Q: How can a nanobody grip a site made mostly of loops, where prolines and alanines offer small nonpolar patches among polar groups that water already satisfies? The target is a bacterial 3-keto-disaccharide hydrolase domain-containing protein.

Target sequence: MSTEKFYKNFDLSLQFKQEANGNSGVFFRSTFEGTKVSGWQVEVAPPGHDTGGVYESYGRGWLVQIPEEKETILKPGAWNTLRIRVEGGHVQTWLNGQPMVDFTDEKIGQGEGAIALQIHDGGGIKVRWKDLIVNQL

Starting nanobody: QVQLVESGGGLVQPGGSLRLSCAASGFTLSDYYTTWVRQAPGKGPEWIAVINKKGYILRTDSTKGRFTISRDNAKNTLYLQMTSLKPEDTALYYCAKTSNKTGGIDYRGPGTQVTVSS

A model of the two together, with the target as the first chain:
């Protein structure tokens, strides 16, 4: 699922709920070619695997991973609140009200594209999304 | 060879309690995130409880505090203490080991059935 409108600078809030083995992400400043998504992703992953961190698809890979002590903030199988703020090259994420990453990157600052939710289509693996609110900055 | 074997399931009346056990062999439980998952017919797999390598429990709201995961490192055994059981808790319960590289479940047991019925 992607937005019809491009959001360069934005403050996004949403909730997600994972089934067991749920893996997904929130893409920002991203472009699409078939199933290929190029841009940046805030990770939504199983426990212990950097939910709230930022990954660059088809590029540098992990830009910022979360500290190990923050891996307990994720509530597996429950509704979690994710907030993502991107202004210029400045990216901030919060999970359940707790700051996860806060960094600035020049390449992100030069990027543009859509916000999209990654949906995995595999038997029994499912992430649900609700209460998506985006504010353009 | 990695194995996980659950026990302790059965038929129980609403309001009852059960303690599920998961005996692990071929790996050390405390080297991984380990978890209990349940699955009822026609529904997706649901996280019940997760315990990290250091023994810290990752909170889940799904059972509203009625179920508690614990681990006995000396016995290499994972437990799920279930209380105030309700008919909607009826499901196959299995324990699982996650991969340290992906976080995905890479091994699970065959499960133990819990049926809550008057």
């Amino acid at each position: 699922m992607s937005t019809e409108k491009f959001y360069k600078n934005f403050d996004l809030s949403l909730q997600f709920k994972q089934e067991a083995n749920g893996n997904s992400g929130v893409f920002f400043r991203s472009t699409f070619e078939g199933t290929k998504v190029s841009g940046w992703q805030v990770e939504v992953a199983p426990p212990g695997h950097d939910t709230g961190g930022v990954y660059e698809s088809y590029g540098r890979g992990w830009l910022v991973q979360i500290p190990e002590e923050k891996e307990t903030i994720l509530k597996p199988g429950a509704w979690n609140t994710l907030r993502i703020r991107v202004e210029g090259g400045h990216v901030q994420t919060w999970l359940n009200g707790q700051p996860m990453v806060d960094f600035t990157d020049e390449k992100i600052g030069q990027g543009e594209g859509a916000i999209a939710l990654q949906i995995h289509d595999g038997g029994g693996i499912k992430v649900r999304w609700k209460d998506l609110i985006v504010n353009q900055l | 060879q990695v194995q996980l074997v659950e026990s302790g399931g059965g038929l129980v009346q609403p309001g009852g309690s059960l303690r599920l056990s998961c005996a692990a062999s071929g790996f050390t439980l405390s080297d991984y995130y380990t978890t209990w998952v349940r699955q009822a017919p026609g529904k997706g797999p649901e996280w019940i409880a997760v315990i990290n390598k250091k023994g810290y429990i990752l909170r889940t709201d799904s059972t509203k505090g009625r179920f508690t995961i614990s681990r006995d490192n000396a016995k290499n055994t994972l437990y799920l203490q279930m209380t105030s059981l309700k008919p909607e808790d009826t499901a196959l319960y299995y324990c699982a080991k996650t991969s340290n590289k992906t976080g995905g479940i890479d091994y699970r047991g065959p499960g133990t059935q819990v049926t809550v019925s008057s």

A: It has to fit those patches and compensate any polar group it takes out of water. All structures and binding effects here are a prediction model's estimates, not measurements. Numbering runs sequentially along each chain, with no antibody scheme. Each round mutates the reference, meaning the best binder so far, and is judged against it.

Q: The backbone of binder G103, in CDR3, hydrogen-bonds to target H49. Is binding impaired by G103→T?

A: Yes, it is predicted to be impaired, so glycine stays. No reliable pose emerges, but a branched side chain may restrict the backbone shape that bond needs.

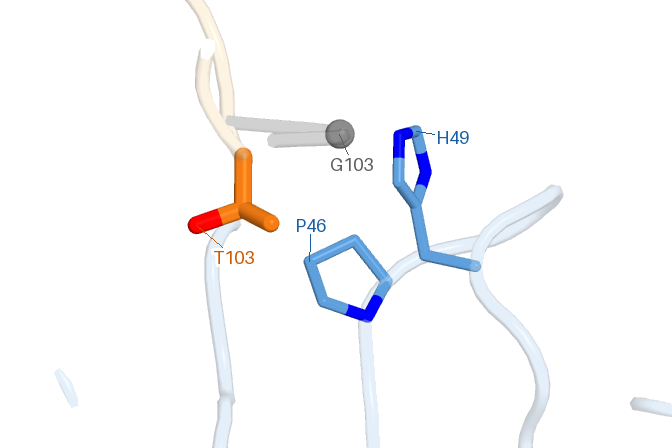
G103→T overlaid on the reference pose near target P46 and H49, with the old residue gray, the new orange and the target's blue. Dashes in these pictures mark polar contacts in a single prediction; the text follows the consensus of the predictions, so the two can differ.

Q: In CDR2, Y56 grazes target T72, and R59 grazes target L74, K75 and P76. In CDR3, K101 just reaches target H49. Can Y56→D, R59→Y and K101→S together be regarded as beneficial?

A: No, they are predicted to be highly detrimental. The binder cannot be placed with confidence. All three make it more negative, which may sit badly with the site's acidic residues.

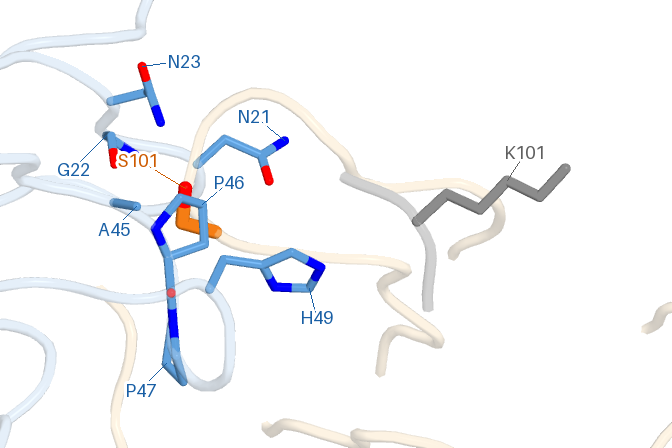
K101→S overlaid on the reference pose near target N21, P46 and H49.

Q: What's the verdict on Y56→N, R59→Y and G103→S, which alter those same light CDR2 contacts and the glycine bonded to target H49?

A: Unfavorable: weaker predicted binding, with an uncertain pose. Both replacements of G103 accompany a loss, though here the CDR2 mutations could be responsible.

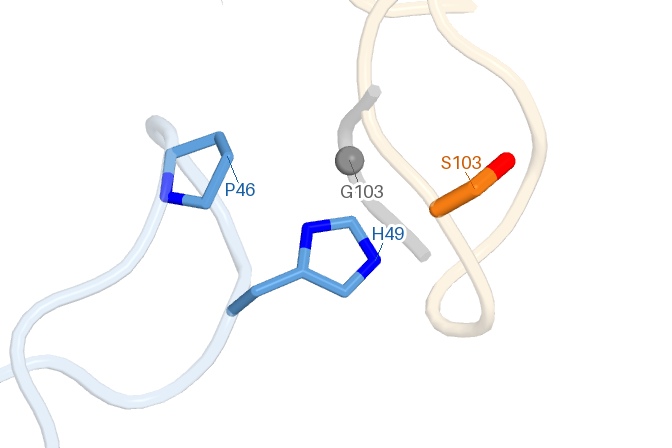
G103→S overlaid on the reference pose beside target P46 and H49.

Q: L58, in CDR2, rests against target P47, T72 and P76. Does L58→I impair binding?

A: Yes, modelled binding is weaker. The geometry is unresolved, but since the side chains are isomers, branching nearer the backbone probably spoils the fit.

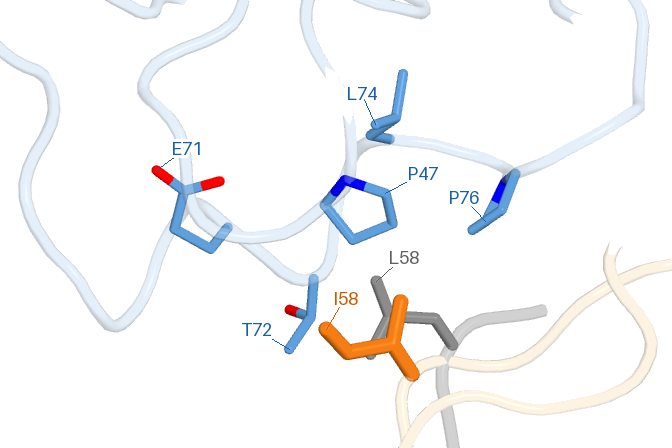
L58→I among target P47, T72 and P76.

Q: I105, in CDR3, lies against target N21 and hydrogen-bonds to it through the backbone. Is I105→N beneficial?

A: Yes, it is predicted to be, and this variant becomes the reference. N105 hydrogen-bonds to target N21, and an amide plausibly suits that polar neighbor better than a hydrocarbon does. The framework also adjusts: P45 gains contact with target E19, and W47 with target Q18 and P46. Meanwhile, W47 and T60 lose hydrogen bonds to the target backbone, and D61 its salt bridge to target K75, so the cause may not be purely local.

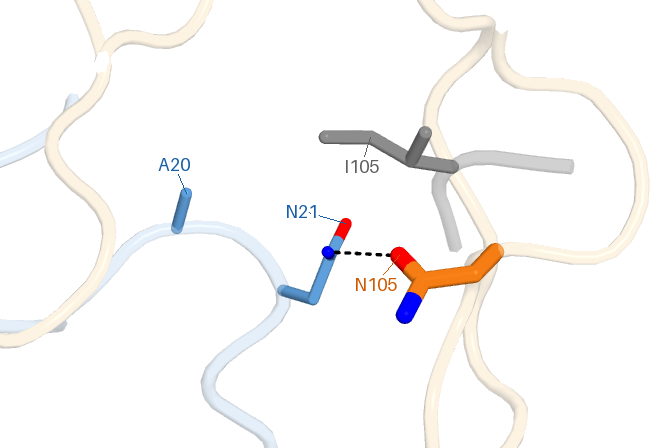
I105→N beside target A20 and N21.

Q: V50, in CDR2, shares target P47 and P76 with L58. T98, in CDR3, touches target P46 and hydrogen-bonds to target H49 and the P47 backbone. What's the verdict on V50→I, L58→W and T98→A?

A: Strongly unfavorable: much weaker predicted binding, without a dependable pose. Extra bulk may crowd the prolines, and alanine removes a hydroxyl, but these effects cannot be separated.

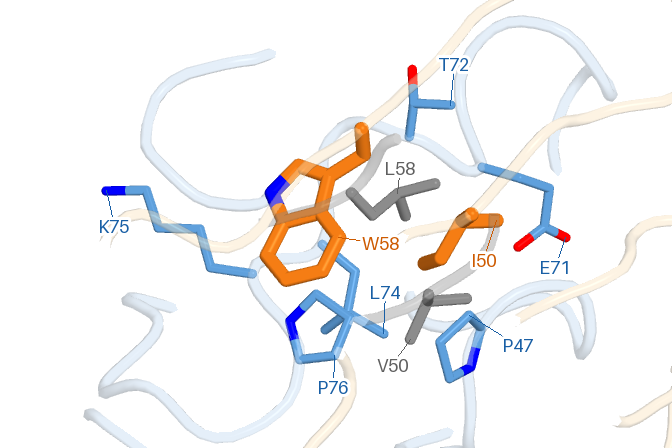
L58→W and V50→I near target P47, T72 and P76.

Q: Binder R59 now only brushes target P76. Is binding impaired by R59→K?

A: Yes, severely, according to the prediction. Lysine keeps the charge but makes no steady target contact, and binder Y56 loses its contact with target T72. These small changes don't explain so large a drop.

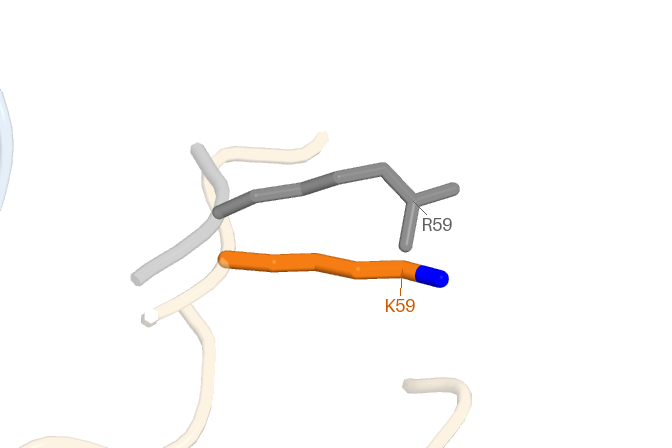
R59→K, with no target residue close enough to show.

Q: Can L58→A, at the leucine spanning target P47, T72 and P76, be considered helpful?

A: No, it is computed to be very detrimental. No trustworthy pose results; a methyl group is presumably too short to cover that patch.

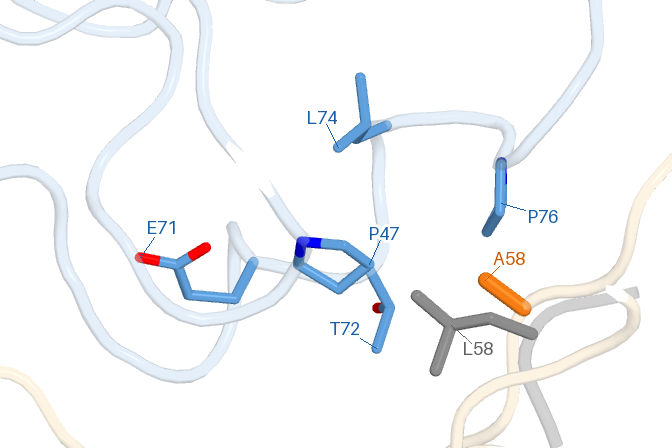
L58→A near target P47, T72 and P76.

Q: Y33, in CDR1, contacts target P47, G48, E68 and E71, hydrogen-bonding to E68. In CDR2, K53 skims target E68 and Y56 leans on target T72. How do Y33→K, K53→S and Y56→S fare?

A: Very unfavorably: expected binding is far weaker. The placement is uncertain, and removing both aromatic rings may cost too much packing surface.

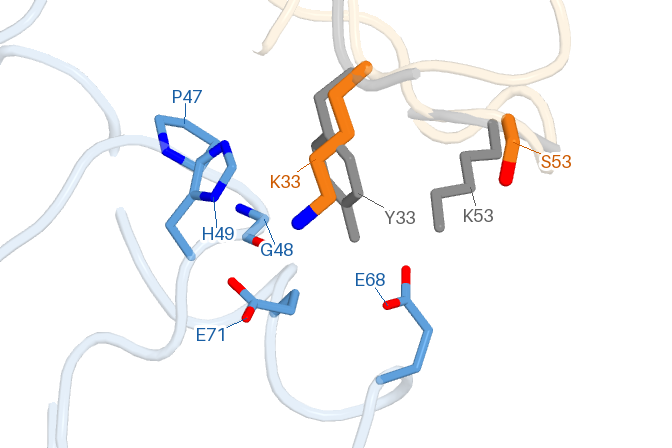
Y33→K and K53→S overlaid on the reference pose near target P47, E68 and E71.

Q: Does L58→F, again at the patch of target P47, T72 and P76, impair binding?

A: Yes, greatly, in the model. The ring keeps target T72 and P76 and reaches E71, but loses P47, while binder K101 picks up target W62. A flat ring apparently fits between the prolines less well than leucine.

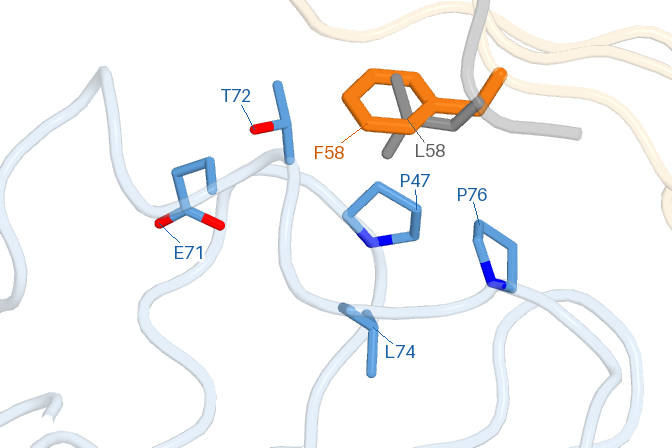
L58→F among target P47, E71, T72 and P76.

Q: In CDR3, N100 touches target H49 and bonds through its backbone to target N23. G104 grazes target N21, the hydrogen-bond partner of N105. Are N100→R, G104→K and N105→Q beneficial?

A: No, predicted binding falls sharply, and no pose is convincing. Longer side chains and the loss of a flexible glycine may distort the loop.

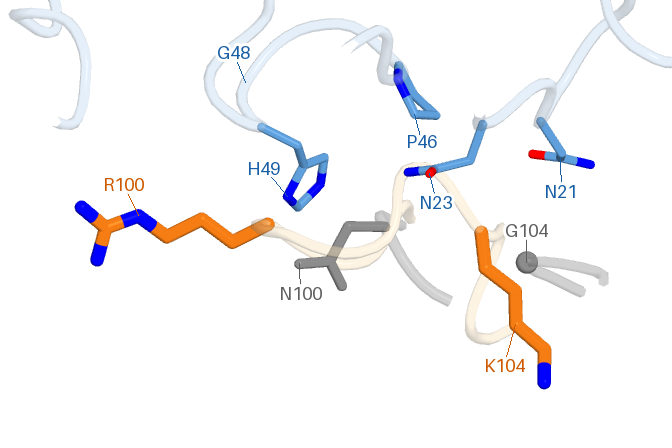
N100→R and G104→K overlaid on the reference pose near target N21, N23 and H49.

Q: What's the verdict on Y33→I alone, replacing the tyrosine that stretches from target P47 and G48 to E68 and E71?

A: Unfavorable: far weaker computed binding. Isoleucine retains only target G48. Binder V50 and Y56 lose target P76 and T72 respectively, although W47 gains target E19 and K101 target Y55. Isoleucine probably lacks both the reach and the hydrogen-bond donor this position needs.

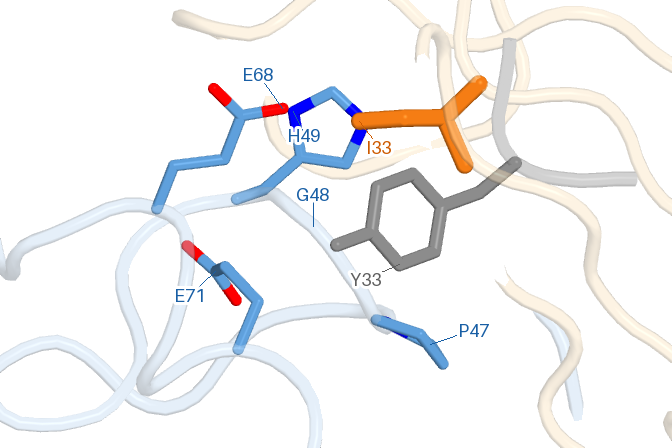
Y33→I near target P47, G48, E68 and E71.

Q: Y33 hydrogen-bonds to target E68, T98 to target P47 and H49, and neighboring S99 lightly touches target P46 and H49. Is binding impaired by Y33→F, T98→N and S99→L?

A: Yes, the predicted loss is large. F33 keeps target P47, G48 and E71 but loses E68, while N98 and L99 merely brush target H49. Lost hydrogen bonds or lost packing could contribute; no mutation can be singled out.

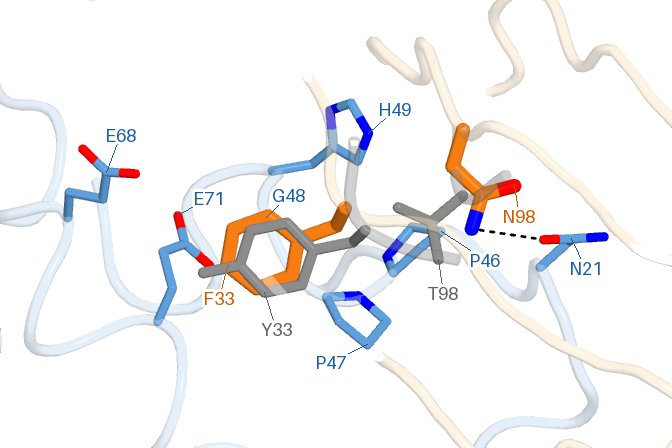
Y33→F and T98→N near target P47, H49 and E68.

Q: Is L58→T, facing target P47, T72 and P76, beneficial?

A: No, it is expected to be highly detrimental. The pose is unsettled, but a shorter, polar side chain seems a poor partner for proline rings.

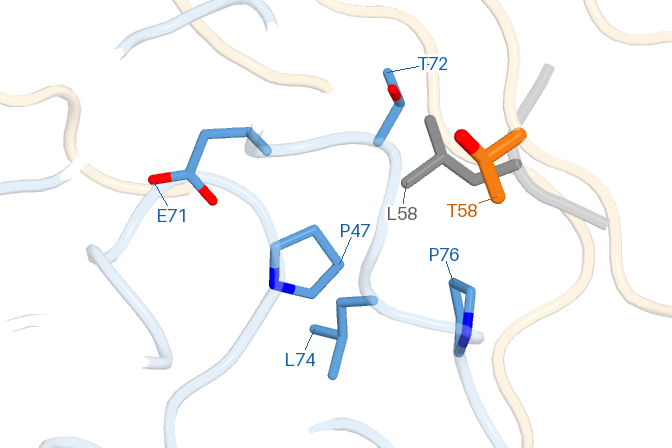
L58→T near target P47, T72 and P76.

Q: Y33 bonds to target E68, V50 covers target P47 and P76, and S99 skims target P46 and H49. What's the verdict on Y33→K, V50→Y and S99→L?

A: Unfavorable: much weaker modelled binding. K33 forms a salt bridge with target E71, Y50 hydrogen-bonds to the same glutamate, and L99 hardly engages. The binder shifts, so framework V37 leaves target A20, and P45 moves its backbone bond from target A20 to N21. The new polar contacts probably cannot repay that displacement.

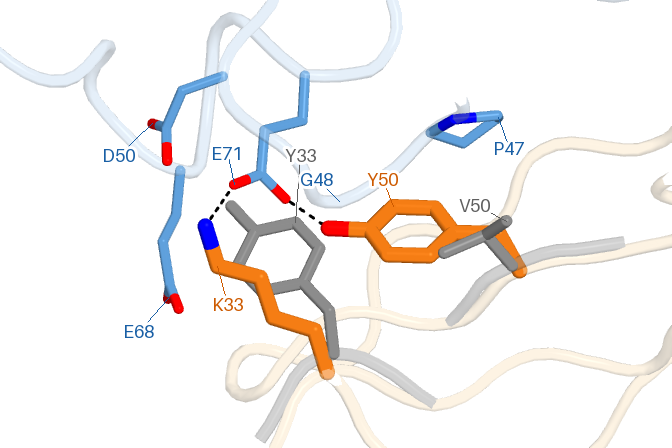
Y33→K and V50→Y near target P47, G48 and E71, with the reference binder overlaid on the new pose.

Q: In CDR2, N52 grazes target T72 and Y56 rests on it. T98 touches target P46 and bonds to target P47 and H49. Do N52→S, Y56→T and T98→L impair binding?

A: Not at all; predicted binding is enhanced, and all three enter the reference. S52 still grazes target T72, and T56 still rests there. L98 gives up threonine's hydrogen bonds to lie against target P47, and binder P45 loses target E19. Covering proline with hydrocarbon may be worth more than bonds that compete with water, though the credit belongs to the set.

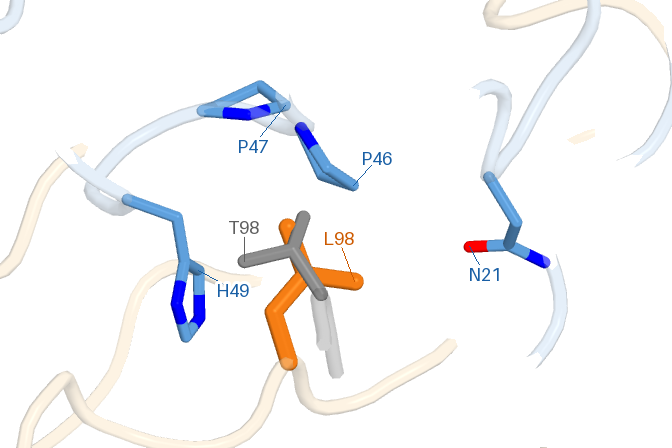
T98→L near target P46, P47 and H49.

Q: L58 still contacts target P47, T72 and P76 in this reference. Can L58→Y be regarded as beneficial?

A: No, it is predicted to be strongly detrimental. Tyrosine meets target K75 and P76, leaving P47 and T72. As with phenylalanine, the ring seems unable to occupy leucine's place.

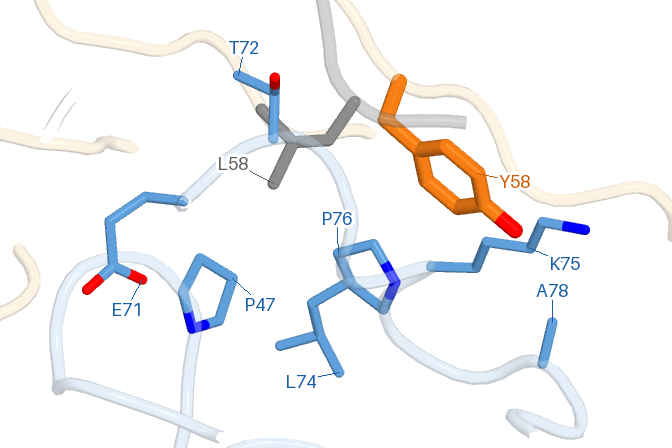
L58→Y near target P47, T72, K75 and P76.

Q: Binder L98 lies against target P47. What's the verdict on L98→I?

A: Indifferent: no real change in predicted binding, so leucine stays. Isoleucine keeps the contact with target P47, and binder T102 gains one with target H120. This position appears to accept either branching pattern.

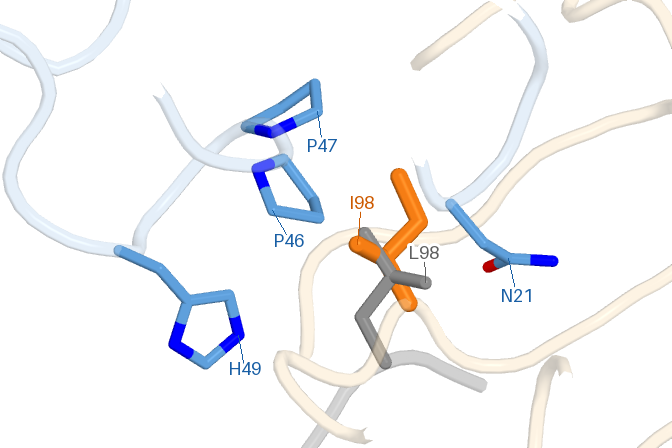
L98→I near target P46, P47 and H49.

Q: Which design ranks highest overall?

A: The one carrying N52→S, Y56→T, T98→L and I105→N. It is predicted to bind far better than the start, with a confidently modelled interface.

Its sequence: QVQLVESGGGLVQPGGSLRLSCAASGFTLSDYYTTWVRQAPGKGPEWIAVISKKGTILRTDSTKGRFTISRDNAKNTLYLQMTSLKPEDTALYYCAKLSNKTGGNDYRGPGTQVTVSS

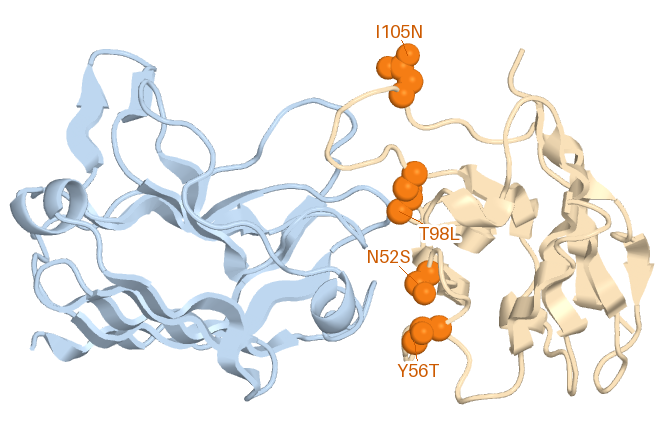
The final complex, with the target pale blue, the binder pale orange and side chains that differ from the start as orange spheres.

Q: What does this target want from a binder?

A: The predictions favor closely fitted nonpolar cover over target P47 and P76, supplied by binder W47, V50 and L58, with leucine or isoleucine at 98. Position 58 is especially demanding, since smaller, polar, aromatic and differently branched replacements all rank lower. Tyrosine is favored at 33, where it reaches from target P47 to a hydrogen bond with E68. Framework V37 and P45 hold target A20, though neither is varied.

Around that core, the predictions favor polar residues. Asparagine outranks isoleucine at 105, although its bond to target N21 is not evident in the final model. There, binder T56 rests on target T72, S99 hydrogen-bonds to target H49, and K101 forms salt bridges with target D50 and E71. The predictions also favor keeping R59 and G103, and avoiding combinations that enlarge V50 or remove Y33, even when they add a salt bridge.